The target is a DUF86 domain-containing protein from Sphingomonadaceae. The site is a mostly helical surface with a short stretch of loop, where hydrophobic side chains lie among several aspartates and arginines.

Target sequence: MSSSREQHRLLDIVENCDAIAIYIDGLDYARFAADRKTIDASERCLQRITEAVIKIGKDRMGAIAPSIPADAIRGLGNMLRHHYDALDLRIIFATMTDILPVLRAACVAALKDLP

The binder is a nanobody, numbered sequentially along its chain, and it starts as: QVQLVESGGALVQPGGSLRLSCAASGFTFSLPLTRWYRQAPGKEREWVAAISKYDGKTTYEDSVKGRFTISRDDARNTVYLQMNSLKPEDTAVYYCAAAGVLDLLAFGGGEDAYHWGQGTQVTVSS

Nothing here is measured in a lab: the structures are predicted, and each effect is judged from the computed interface. Each step alters the current lead, the best design up to that point.

## Step 1: F29K

What happens when F29K puts a lysine in the binder's CDR1?

Result: The variant is a poorer predicted binder. Binder F29 rests against target D98, I99 and V102, whereas lysine only grazes D98. A nearby opposite charge apparently cannot replace the hydrophobic packing.

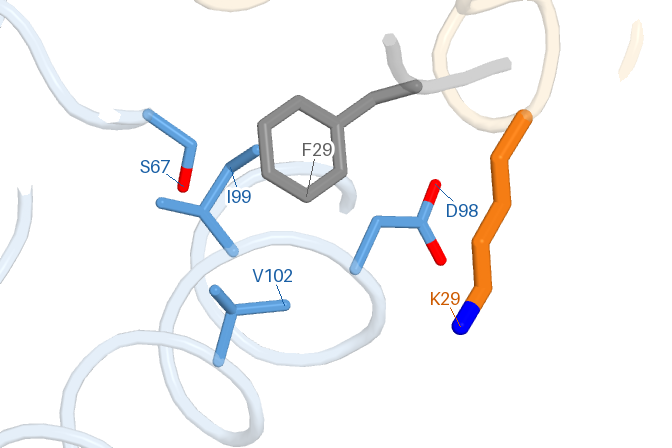
F29K beside target D98, I99 and V102, with the old side chain gray, the new one orange and target residues blue. Each close-up shows one of several predicted models, with close polar atoms joined by dashes; the text goes by what most predictions agree on, which may be fewer bonds.

## Step 2: F29E+L102K

How does F29E+L102K, which adds charges to CDR1 and CDR3, fare?

Result: The pair is predicted to be strongly deleterious. Binder F29 and L102 both cover target I99, and L102 also meets target P69. With both replaced, the nanobody cannot be placed reliably. Lost hydrophobic contact is a plausible cause, but neither substitution can be blamed alone.

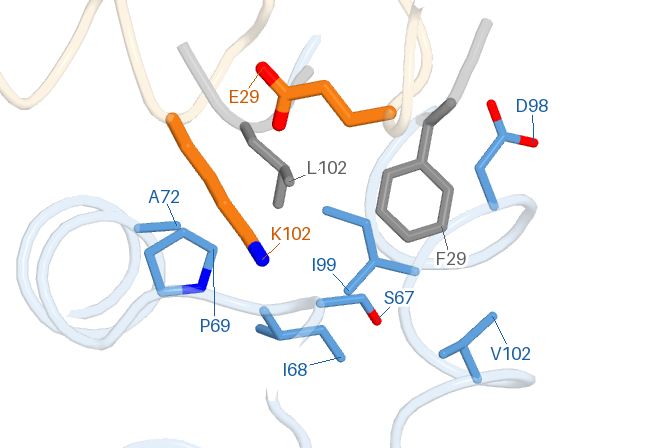
F29E+L102K laid onto the earlier design's pose, near target P69, D98, I99 and V102.

## Step 3: L105Y

Does the site suit an aromatic ring in CDR3, as in L105Y?

Result: This is a poorer predicted binder. Tyrosine keeps leucine's contacts with target A72, L76 and I91, reaches M79 and hydrogen-bonds to T95. These added contacts do not explain the decline, though leucine may simply fit this nonpolar patch better.

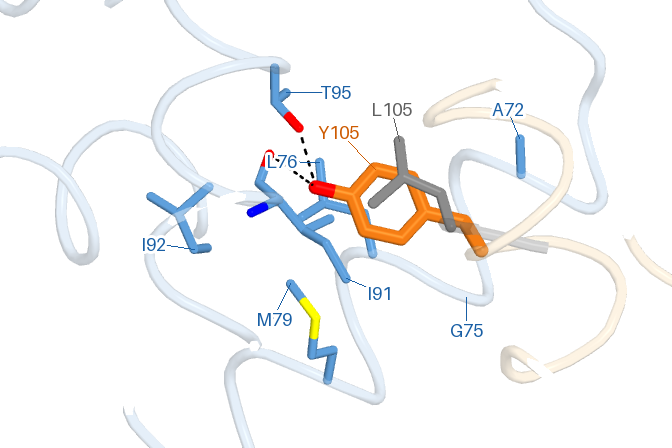
L105Y among target A72, L76, M79, I91 and T95.

## Step 4: S52T+A106I

What comes of enlarging a side chain in both CDR2 and CDR3 with S52T+A106I?

Result: The pair is predicted to be beneficial and joins the current lead. Binder T52 packs against target R90, which serine hardly reaches. Binder I106 keeps alanine's contact with target D71 and adds A72, while binder F29 picks up target I68. Both branched side chains may fill spare room, but their contributions cannot be separated.

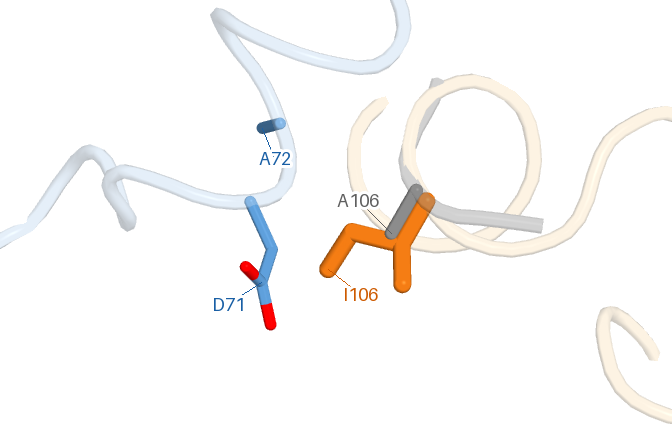
A106I next to target D71 and A72.

## Step 5: Y54F

Does it matter if Y54F removes a hydroxyl from CDR2?

Result: The substitution is predicted to be neutral, and the current lead keeps tyrosine. Phenylalanine still lies against target Y29, F93 and A94, but cannot hydrogen-bond to target D98. Binder D55 also loses touch with target Y29. The ring seems to matter more than its hydroxyl.

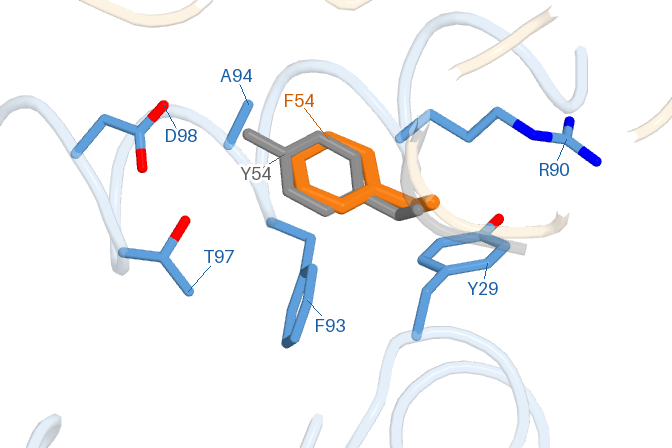
Y54F with target Y29, F93, A94 and D98.

## Step 6: Y54R

And if Y54R exchanges that ring for a flexible, positive side chain?

Result: Arginine is predicted to be deleterious. It retains only the contact with target F93, giving up Y29, A94 and the hydrogen bond to D98. Since that bond looks dispensable in step 5, the lost packing is the likelier cause.

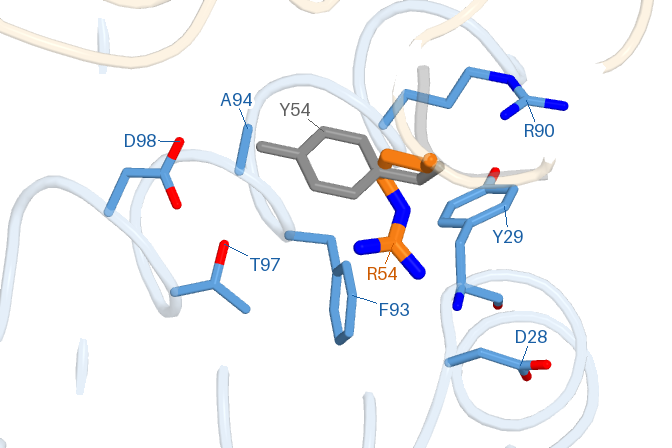
Y54R near target Y29, R90, F93, A94 and D98.

## Step 7: D55Y

What does D55Y do at the neighbouring CDR2 position?

Result: It makes a much poorer predicted binder. Binder D55 forms a salt bridge with target R90 and touches target Y29. Tyrosine does neither and merely brushes target A30, which suggests that the charge pair is important.

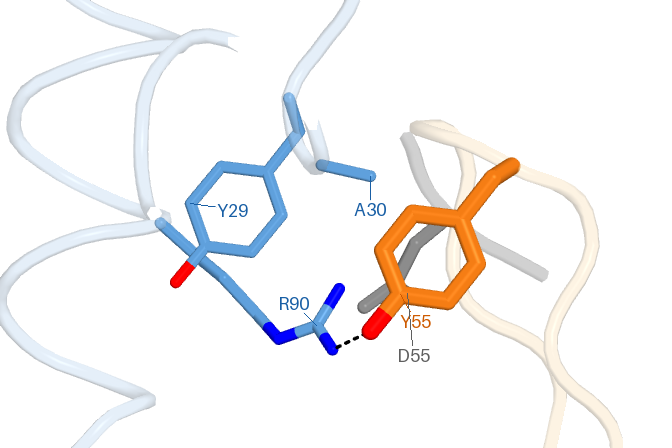
D55Y alongside target Y29, A30 and R90.

## Step 8: G109Y

How does the design respond when G109Y replaces a CDR3 glycine with tyrosine?

Result: The variant is a better predicted binder and becomes the current lead. Glycine scarcely meets target L87, but tyrosine packs against target D85, L87 and I91 and hydrogen-bonds to both the side chain and backbone of D88. Engaging this mixed polar and nonpolar patch probably accounts for the gain.

Elsewhere, the backbone of binder S30 bonds to target D98, and binder P32 and L105 reach target I91 and M79, respectively. Binder F29 leaves target I68, and binder Y54 loses its bond to target D98.

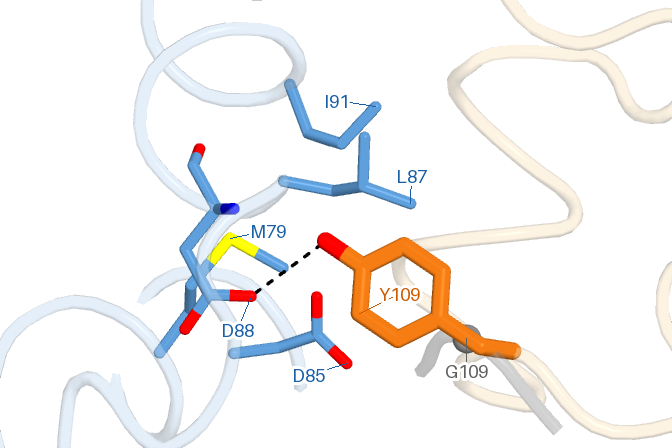
G109Y with target D85, L87, D88 and I91.

## Step 9: D55I

How does a branched hydrophobic residue compare with the CDR2 aspartate in D55I?

Result: The substitution is predicted to be strongly deleterious. Isoleucine settles against target Y29 and A30, but the salt bridge to R90 is gone. As with D55Y, the likely cost is leaving that target arginine without its partner.

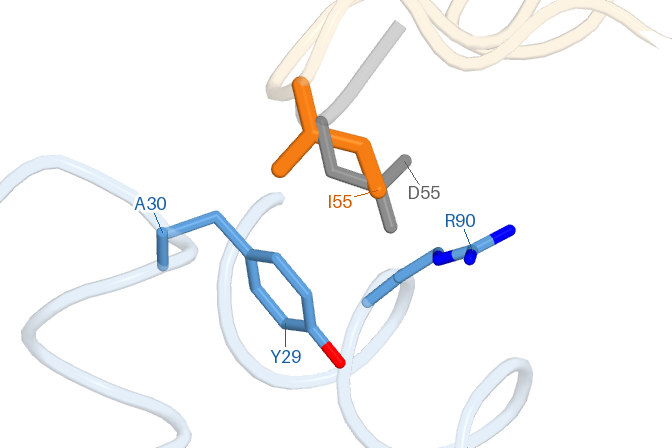
D55I beside target Y29, A30 and R90.

## Step 10: Y109F

What follows when Y109F takes the hydroxyl off the new CDR3 tyrosine?

Result: Phenylalanine gives a poorer predicted binder. Its ring contacts target L87, D88 and I91, but the hydrogen bonds to D88 disappear. Binder Y54 regains its bond to target D98, evidently without making up the difference. The hydroxyl thus appears to count at binder position 109, unlike at 54.

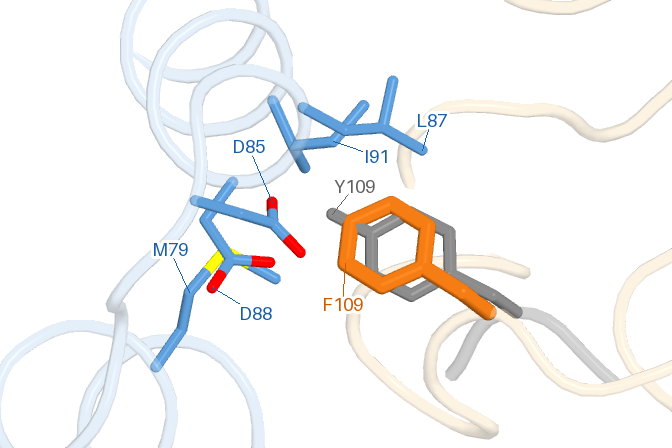
Y109F near target L87, D88 and I91.

## Step 11: D55S+L104A

What is the effect of two smaller side chains, D55S+L104A?

Result: Together they are predicted to be deleterious. Binder S55 holds target R90 by a hydrogen bond instead of a salt bridge, and binder A104 still touches target I91. Binder L33 loses target L87, and the contacts of binder Y109 shift. Keeping a polar partner for the arginine may be why the drop is milder than with D55Y or D55I, though the part played by L104A is unknown.

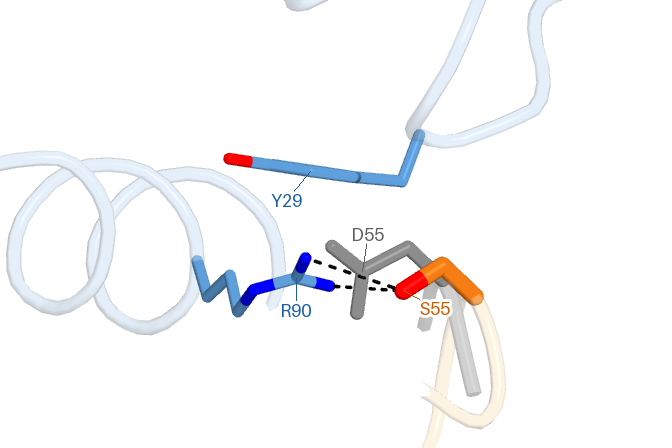
D55S with target Y29 and R90.

## Step 12: P32L

What if P32L turns the CDR1 proline into leucine?

Result: The substitution is predicted to be beneficial and is carried into the current lead. Leucine keeps proline's contact with target I91 and extends to A94. Binder L102, L105 and Y109 lose contact with target I99, M79 and D85, respectively. Fuller coverage of the target helix, or a less constrained CDR1 backbone, may outweigh those losses.

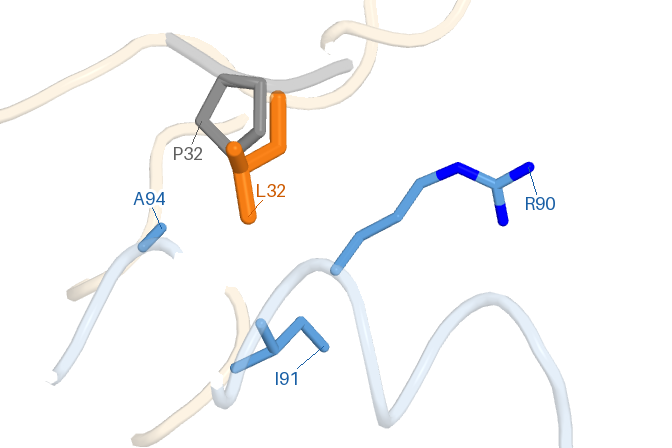
P32L next to target R90, I91 and A94.

## Step 13: V101M

How does a longer hydrophobic side chain in CDR3, V101M, perform?

Result: This variant is a much poorer predicted binder. Methionine keeps valine's contacts with target A94 and I99 and adds D98, while binder S30 loses its backbone hydrogen bond to that aspartate. The longer chain may crowd the area, although the contacts alone hardly explain so large a drop.

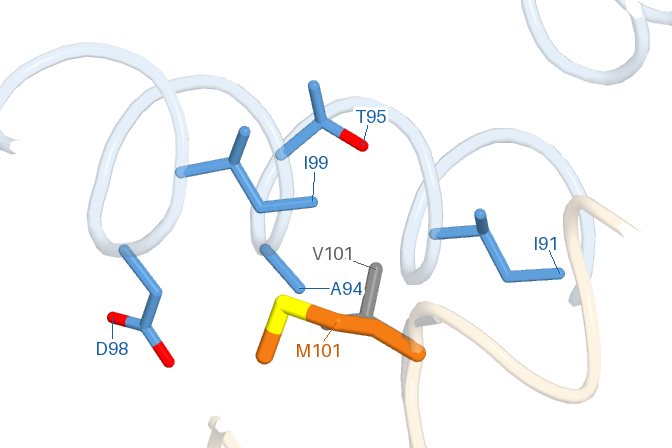
V101M among target A94, T95, D98 and I99.

## Step 14: L105F+I106R

What happens when L105F+I106R sets a ring and a positive charge side by side in CDR3?

Result: The combination is predicted to be strongly deleterious. Both positions keep their partners, binder F105 adds target M79, and binder R106 forms a salt bridge with target D71. However, binder S30 loses its backbone bond to target D98, binder L32 leaves target A94, and binder L102 moves from target P69 to A72 and I99. The extra bulk may unsettle the neighbouring contacts. That would agree with L105Y, but neither substitution is tested alone.

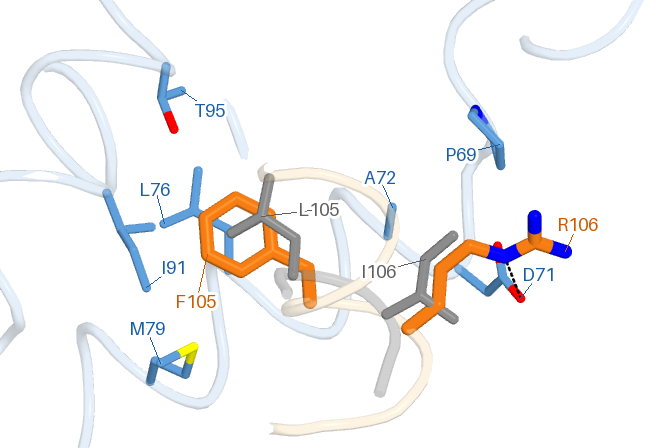
L105F+I106R near target P69, D71, A72, L76, M79 and I91.

## Step 15: Y54I

Can an aliphatic side chain stand in for the CDR2 ring, as in Y54I?

Result: Isoleucine yields a poorer predicted binder. It touches the same target residues as tyrosine, Y29, R90, F93 and A94, so its partners do not explain the outcome. Binder S30 loses its backbone bond to target D98, while binder Y109 gains a bond to the backbone of target D88. Taken with Y54F and Y54R, this suggests that a flat aromatic ring fits best.

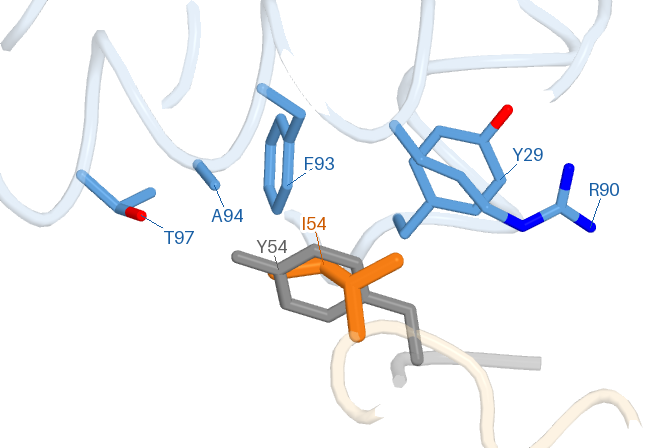
Y54I with target Y29, R90, F93 and A94.

## The final design

The best design overall comes from step 12 and carries P32L+S52T+A106I+G109Y. It is a much better predicted binder than the starting nanobody, and its interface is modelled with confidence.

Final sequence: QVQLVESGGALVQPGGSLRLSCAASGFTFSLLLTRWYRQAPGKEREWVAAITKYDGKTTYEDSVKGRFTISRDDARNTVYLQMNSLKPEDTAVYYCAAAGVLDLLIFGYGEDAYHWGQGTQVTVSS

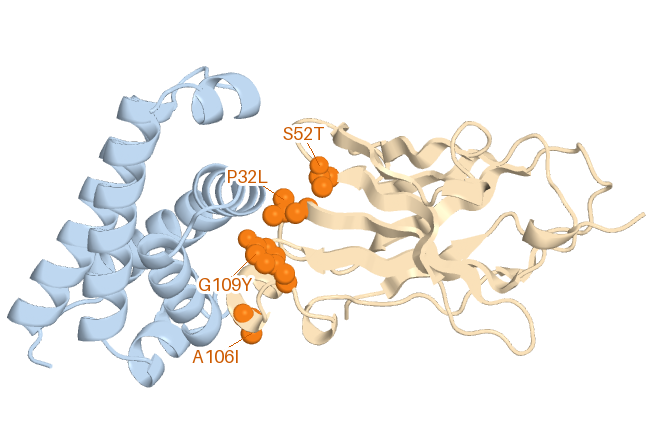
The whole final complex, with the target pale blue, the binder pale orange and the side chains of P32L+S52T+A106I+G109Y as orange spheres.

## What does this target want from a binder?

The predictions favor well-fitted hydrophobic side chains across the target's helices. Binder F29 and V101 cover target I99, while binder L32, L104 and L105 surround target I91. Binder T52 and I106, favored as a pair, add packing at target R90 and A72.

They also favor an aspartate at binder position 55 to pair with target R90, and a tyrosine at binder position 109 to hydrogen-bond with target D88. Binder position 54 suits either tyrosine or phenylalanine against target Y29, F93 and A94. The bonds from binder S30 to target D98 look worth preserving, though S30 itself is never varied.

The predictions argue against a charge at binder position 29 or 54, a hydrophobic residue at 55, and extra bulk at 101 or 105, even when the larger side chain makes more contacts.